# Changing a minibinder against a putative enzyme from Eubacteriales

Our target was a putative enzyme from Eubacteriales.

Target sequence: MRLLSSKTSLRVRYSETDQMGIVYHANYLVWFEVGRSELFRELNLPYTQFEEQGLGLAVIEASCRYRKPSRYDDELVIITGIEHMSARGASFSYSVYREETLMAEGKTVHVFVDKDGRPANVRKFAIWQLLKPILEKQKNV

Starting binder: SLKLEIKAPTRKEALEKLEKVFKELRKLLSEKGITDGEYYFRIKFEMEPEGVVLTFEFESEELTDEMEESFKEYLESFLKSLN

This is the structural model for those sequences.
């Protein structure tokens, strides 16, 4: 069953902020990766299963719109969703909230790659049988 | 918008350079008193025979054309210093 979203809670750490306690802009990309990893874990497709088959998910595009600065010790919720998935790649959307306030939103686009970093067709890998239901589910949305 | 190209042998190295660029951009924005408002960035990877090119684009309504050109000039020099 495909979840409409996966929620990941975190608390901003000091190492993620500058001298004024404001989160570095690039750190949102790290948080997006955490949310993406958690989403896949919830789908019973932890990234280790891809790695065991010599398959990776390489970013080819990312964007983020910052609306409000996050600060040290803020408690944040990251909502991660699959925008699109195919046998060759995937795209995701992200929203970062502090309580009910939207702090940032973003998107990432990925391609499946083999261990040499070349584009791969996941249909040729055993993990395809686990991904297939996800592809079927996104068509009904 | 402020646009930069980052060249590196691998995606990992390009992202490491990007992280440093973000930190420098943060300092430049802070020096101009720009800490609020909405910001937008986009990155895109292009594979080339010798490595990767990461295209970085940054937008803020608070950046004047003069600031964009000045920041771009500084950041390009900064990137060269990393090689």
């Amino acid at each position: 069953m495909r979840l409409l979203s996966s929620k990941t809670s975190l608390r901003v750490r000091y190492s993620e902020t500058d001298q004024m306690g404001i989160v570095y802009h690039a750190n949102y990309l790290v948080w997006f990766e955490v949310g993406r990893s958690e989403l896949f874990r919830e789908l019973n497709l932890p990234y280790t299963q891809f790695e065991e088959q010599g398959l990776g998910l390489a970013v080819i595009e990312a964007s983020c719109r910052y609306r409000k600065p996050s600060r040290y010790d803020d408690e944040l919720v990251i909502i991660t969703g699959i925008e699109h998935m195919s046998a060759r790649g995937a795209s995701f959307s992200y929203s970062v909230y502090r309580e009910e306030t939207l702090m940032a939103e973003g998107k990432t686009v990925h391609v499946f790659v083999d261990k040499d970093g070349r584009p791969a067709n996941v249909r040729k890998f055993a993990i395809w049988q686990l991904l297939k239901p996800i592809l079927e589910k996104q068509k009904n949305v | 918008s402020l646009k930069l190209e980052i060249k590196a042998p691998t995606r990992k190295e390009a992202l490491e350079k990007l992280e440093k660029v973000f930190k420098e951009l943060r300092k430049l924005l802070s020096e101009k008193g720009i800490t609020d408002g909405e910001y937008y960035f986009r990155i895109k990877f292009e594979m080339e025979p010798e490595g990767v090119v990461l295209t970085f684009e940054f937008e803020s309504e608070e950046l004047t054309d003069e600031m964009e050109e000045s920041f771009k000039e500084y950041l390009e020099s900064f990137l060269k210093s990393l090689n």

Every structure and outcome here was computed rather than measured, so take them as plausible but untested predictions.

## R11V+F22A+I43V

Let's begin with R11V+F22A+I43V. The binder's Arg11 had hydrogen-bonded to the backbone of target Val59, its Phe22 had rested on target His25 and Ala26, and its Ile43 on target Ala62. The model said this mutant should bind far less tightly than the starting design.

Val11 and Ala22 made no lasting contact, and Val43 kept only its backbone hydrogen bond to Ala62. The smaller side chains probably left gaps, though we couldn't apportion the blame.

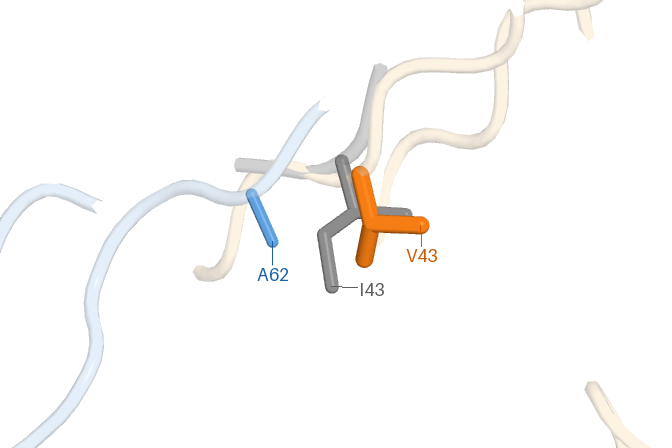
I43V beside target Ala62, with the old side chain gray, the new one orange and the target's residues blue. Only one of the repeated predictions is pictured each time, with dashes for its possible hydrogen bonds; the description keeps to bonds found in a majority of the models.

## K44R

The binder's Lys44 had only grazed target Ile60 and Glu61. Given K44R, the model expected essentially unaltered binding.

Arginine was just as peripheral, so exchanging one positive charge for another apparently mattered little. We kept the starting design.

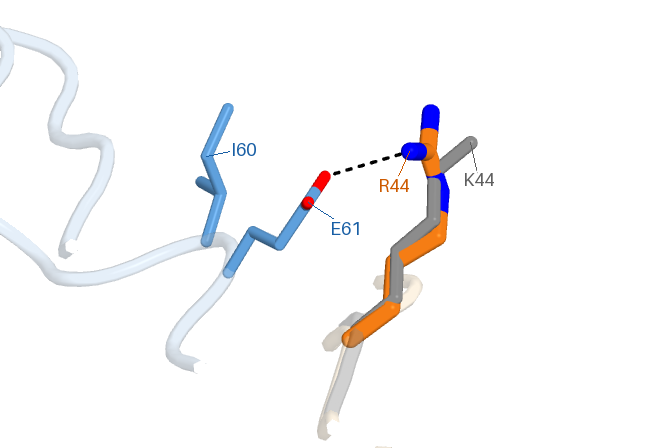
K44R with target Ile60 and Glu61.

## Y39G

The binder's Tyr39, in its second strand, had lain against target His25 and Tyr66, sharing a backbone hydrogen bond with the latter. When Y39G was introduced, the predicted complex was tighter.

Glycine kept that bond, while binder Arg26 gained packing on target Asp18 and Tyr24, and binder Thr35 on target Ile22. Removing the ring may have let these neighbors settle closer. This became the best design so far.

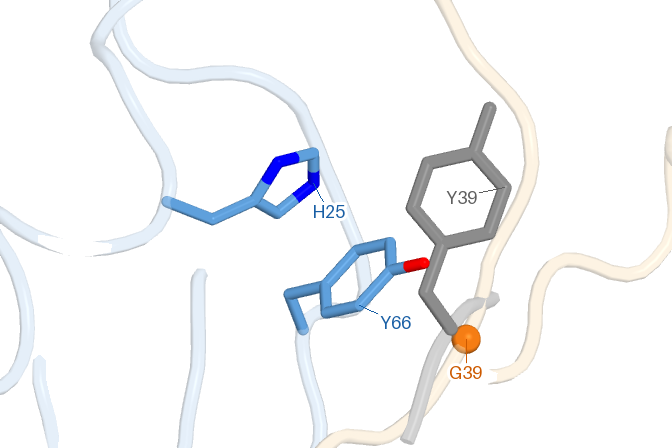
Y39G with target His25 and Tyr66.

## R26K+F58Y+E59D

The binder's Arg26 had touched target Tyr24 and formed a salt bridge with target Asp18. In the binder's third strand, Phe58 had met target His25 and Tyr66, and Glu59 had made a backbone hydrogen bond to Tyr66. Per the model, R26K+F58Y+E59D probably impaired recognition of the target.

Lys26 held the salt bridge but lost Tyr24, Tyr58 lost His25, and Asp59 had no stable contact. These losses may have added up, so even conservative changes weren't necessarily free. We set them aside.

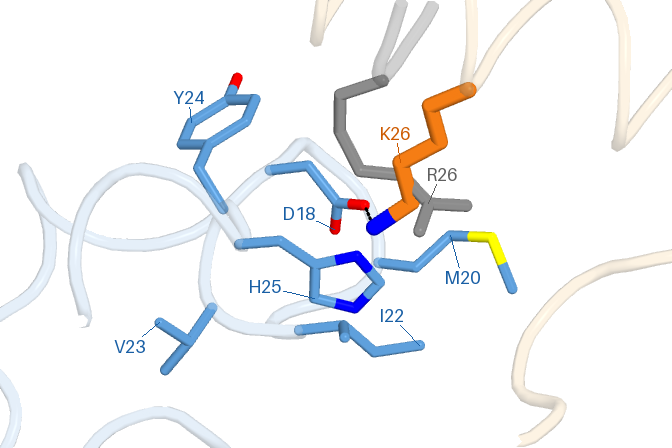
R26K with target Asp18, Tyr24 and nearby residues.

## G39I+Y40F+K44Y

Back on the binder's second strand, Gly39 had paired with the backbone of target Tyr66, Tyr40 had covered target Ser63 and Arg65, and Lys44 had brushed target Ile60 and Glu61. G39I+Y40F+K44Y was predicted to bind less tightly than the best design so far.

Each new side chain added packing: Ile39 on target Tyr66, Phe40 on target Cys64, Tyr44 on target Glu61. Yet binder Arg26 lost the packing it had gained with glycine. Renewed bulk at position 39 was a plausible cause, though not an isolated one. Gly39 stayed.

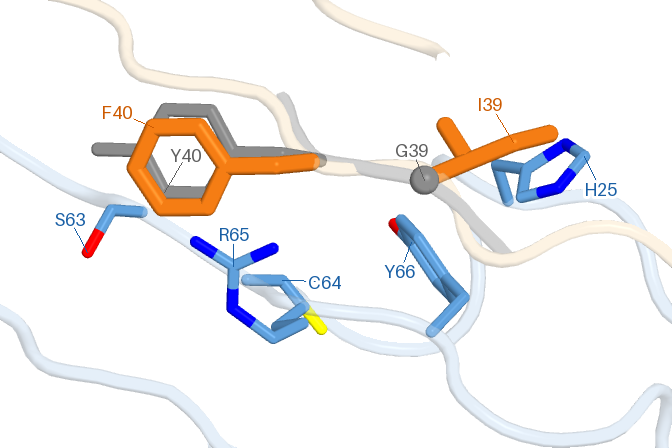
Y40F and G39I with target His25 and Ser63 through Tyr66.

## R11M+G37W+F45M

Here the binder's Arg11 had lightly touched target Ala58 and Val59, and its loop residue Gly37 had skimmed target Tyr66. Binder Phe45 had covered target Val59 and Ile60, with a backbone hydrogen bond to Ile60. Given R11M+G37W+F45M, the model expected greatly diminished binding.

The binder shifted position. Met11 had no steady partner, Trp37 met target His25, and Met45 moved to target Leu29 and Ala62, giving up the backbone bond. Disturbed strand pairing probably hurt, whichever change caused it, and we kept none.

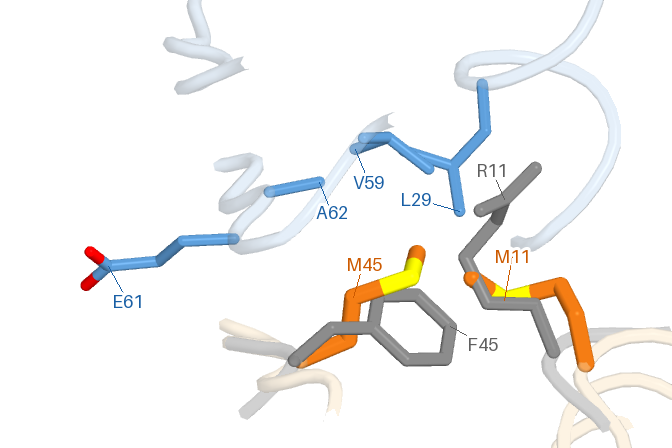
F45M and R11M with target Leu29, Val59, Glu61 and Ala62, the old binder laid onto the new pose.

## E38Q+Y40T+F58Q

The binder's Glu38 had formed a salt bridge with target Arg67, its Tyr40 had lain over target Ser63 and Arg65, and its Phe58 against target His25 and Tyr66. When E38Q+Y40T+F58Q was introduced, the modelled complex was about as tight as the best design so far.

Gln38 still touched Arg67 without the charge pairing, Thr40 hardly reached the target, and Gln58 hydrogen-bonded to Tyr66. Either the lost contacts were dispensable or gains offset them. We moved on without these changes.

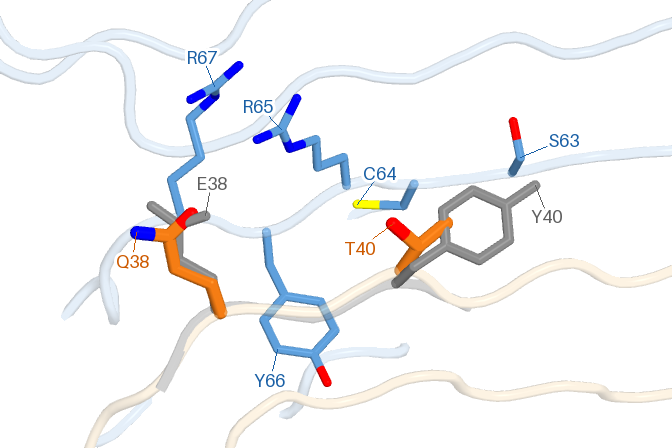
Y40T and E38Q with target Ser63 through Arg67.

## R26Q

Recall that Arg26, on the binder's first helix, had met target Asp18 and Tyr24. Per the model, R26Q probably left recognition intact.

Glutamine replaced the salt bridge with hydrogen bonds to target Asp18, His25 and the backbone of Ile22, Val23 and His25, while staying against Tyr24. A neutral amide could apparently stand in for the charge. Arginine remained for now.

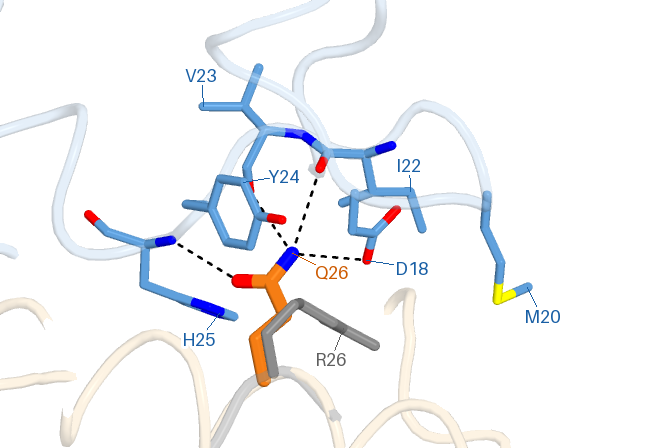
R26Q with target Asp18, Met20 and Ile22 through His25.

## G37K

Now consider the binder's loop, where Gly37 had scarcely touched target Tyr66. The model said G37K should bind more tightly than the best design so far.

Lysine reached target Pro69. Binder Glu19 gained contact with target Ala26, and binder Arg26 hydrogen-bonded to the backbone of target Ile22 and Val23, although binder Thr35 lost packing and Glu38 its salt bridge. The benefit may have come from a rearranged loop as much as from lysine's own contact. We carried G37K forward.

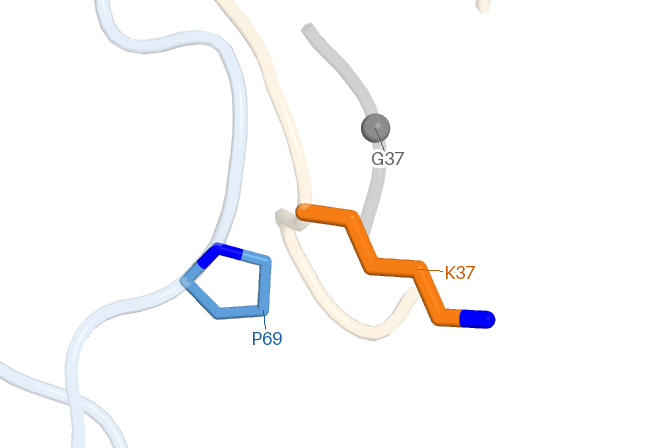
G37K beside target Pro69.

## R26Q alongside Lys37

In this setting, binder Arg26 had engaged target Asp18, Tyr24 and the backbone of Ile22 and Val23. Given R26Q, the model expected much the same binding.

Glutamine hydrogen-bonded to Asp18 and the backbone of target Val23 and His25, and lay against Tyr24 and His25. Hydrogen bonding again seemed an even trade for charge, and the best design so far stood.

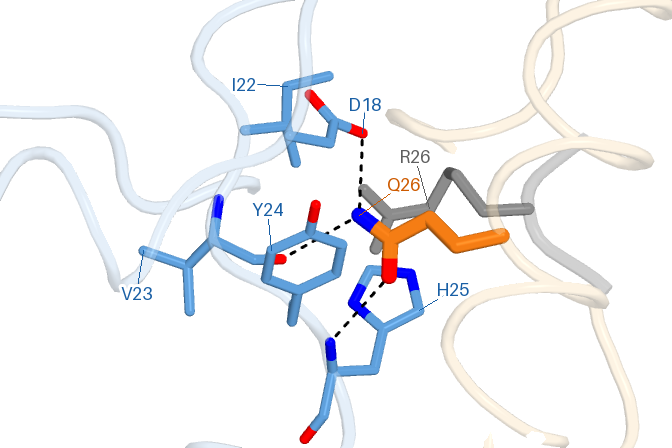
R26Q with target Asp18 and Ile22 through His25.

## L18F+R26Q+F41Y

The binder's Leu18, on the first helix, had barely reached target Leu29, and its Arg26 had held the contacts we just saw. Binder Phe41 had nestled among target His25, Leu29, Cys64 and Tyr66, pairing with the Cys64 backbone. When L18F+R26Q+F41Y was introduced, the predicted complex was tighter.

Phe18 packed against target Ala26 and Leu29, and Gln26 repeated its hydrogen bonds. Tyr41 kept the old ring's contacts and added a hydrogen bond to the His25 backbone. Since R26Q alone had been neutral, the aromatic changes were the likelier contributors, but we couldn't separate them. All three went forward.

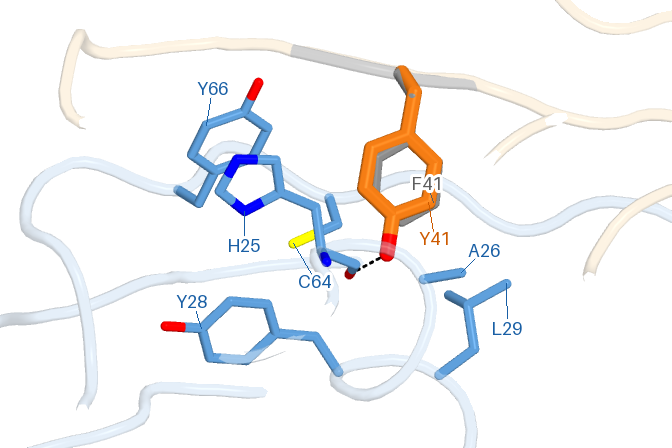
F41Y with target His25, Leu29, Cys64, Tyr66 and nearby residues.

## Y40I

The binder's Tyr40 had stretched across target Ser63, Cys64 and Arg65. Per the model, Y40I probably made little difference to recognition.

Isoleucine touched only Arg65, and binder Arg42 lost its salt bridge to target Glu61. Those contacts evidently contributed little. We retained tyrosine.

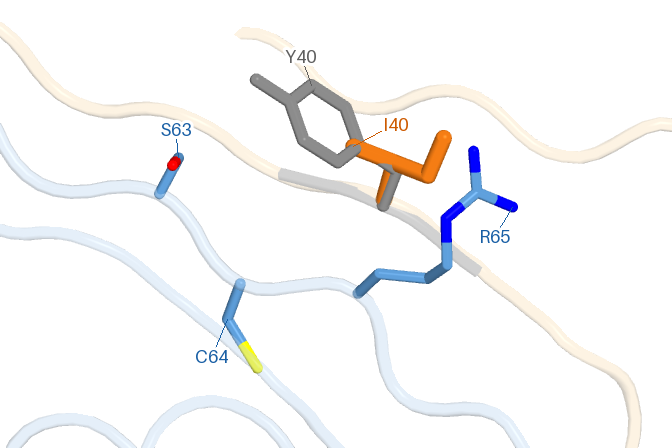
Y40I with target Ser63, Cys64 and Arg65.

## Y41E

Next door, binder Tyr41 had filled the space among target His25, Leu29, Cys64 and Tyr66. Y41E was predicted to bind far less tightly than the best design so far.

Glutamate kept the backbone pairing and hydrogen-bonded to Tyr66, but lost His25 and Leu29. A charged carboxylate was probably a poor replacement for a ring in this largely nonpolar pocket. Tyr41 stayed.

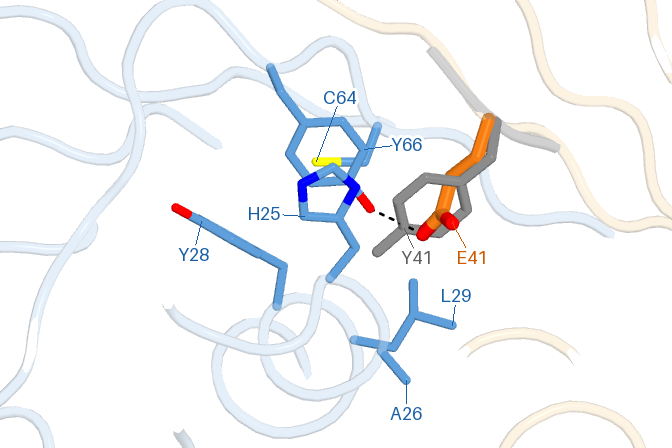
Y41E with target His25, Leu29, Cys64, Tyr66 and nearby residues.

## Y40D+Y41W+F45W

The binder's Tyr40 had spanned target Ser63 through Arg65, its Tyr41 had occupied that pocket, and its Phe45 had covered target Val59 and Ile60. Given Y40D+Y41W+F45W, the model expected diminished binding.

Asp40 touched only Arg65. Trp41 kept the pocket contacts, but its hydrogen bond to target His25 no longer went to the backbone, and Trp45 extended to target Glu61. Meanwhile, binder Phe22, Gln26 and Thr35 lost contacts with target His25 or Ala26. Larger rings may have crowded the interface, though no single change was proven responsible. We discarded them.

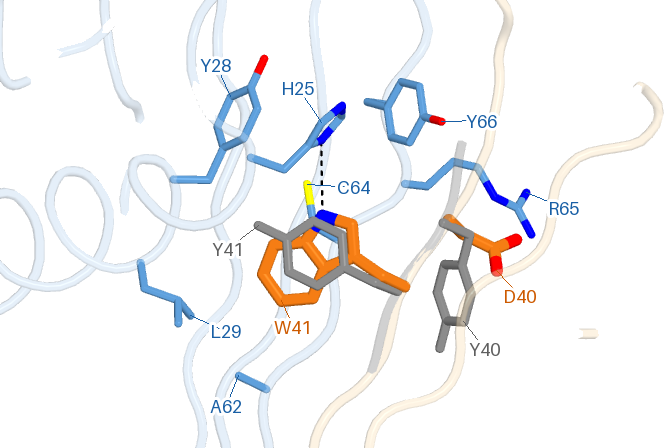
Y41W and Y40D with target His25, Leu29, Cys64, Arg65, Tyr66 and nearby residues.

## F45L

What about binder Phe45 alone, which had rested on target Val59 and Ile60? When F45L was introduced, the modelled complex was scarcely different in strength.

Leucine lost Val59 but preserved both the packing and the backbone bond with Ile60. A smaller hydrophobic side chain seemed sufficient while the strands stayed paired. We kept phenylalanine.

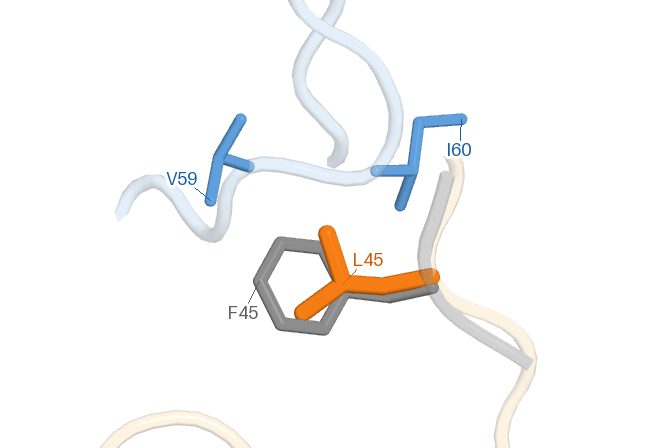
F45L with target Val59 and Ile60.

## I43K

The binder's Ile43 had packed against target Ala62 and paired with its backbone. Per the model, I43K probably impaired recognition severely.

Lysine kept both contacts and even reached target Leu29, but this likely buried a charge in nonpolar surroundings. Binder Phe18, Gln26 and Thr35 also lost contacts. Isoleucine stayed.

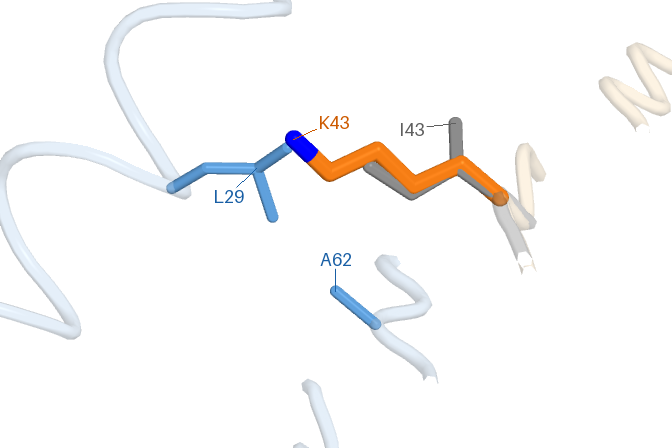
I43K with target Leu29 and Ala62.

## The final design and what the target wants

The best design overall carried L18F+R26Q+G37K+Y39G+F41Y. It was predicted to bind far better than the start, with a confidently modelled interface.

Final binder: SLKLEIKAPTRKEALEKFEKVFKELQKLLSEKGITDKEGYYRIKFEMEPEGVVLTFEFESEELTDEMEESFKEYLESFLKSLN

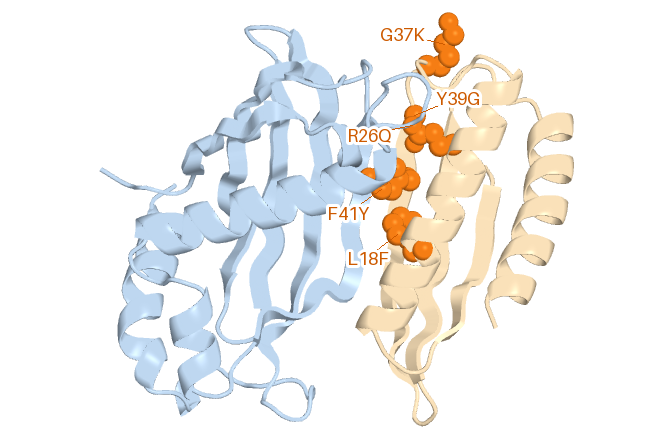
The whole final complex, with the target pale blue, the binder pale orange and side chains that differ from the start as orange spheres.

So what should you take away? The predictions favored a binder strand whose positions 39, 41, 43 and 45 paired with the backbone of target Tyr66, Cys64, Ala62 and Ile60. They favored glycine at 39, an aromatic ring such as tyrosine at 41, isoleucine at 43, and phenylalanine or leucine at 45.

On the binder's helix, they favored phenylalanines at 18 and 22 against target His25, Ala26 and Leu29, and Arg11 near target Val59, although these were only tested in combinations. Position 26 accepted arginine or glutamine for hydrogen bonding around target Asp18. Lysine was preferred to glycine at binder position 37, though its Pro69 contact did not persist in the final model. Binder positions 40 and 44 tolerated the single changes tried.

Above all, the predictions argued against charge at binder positions 41 and 43, and suggested avoiding bulk at 39 or anything that disrupted the strand pairing.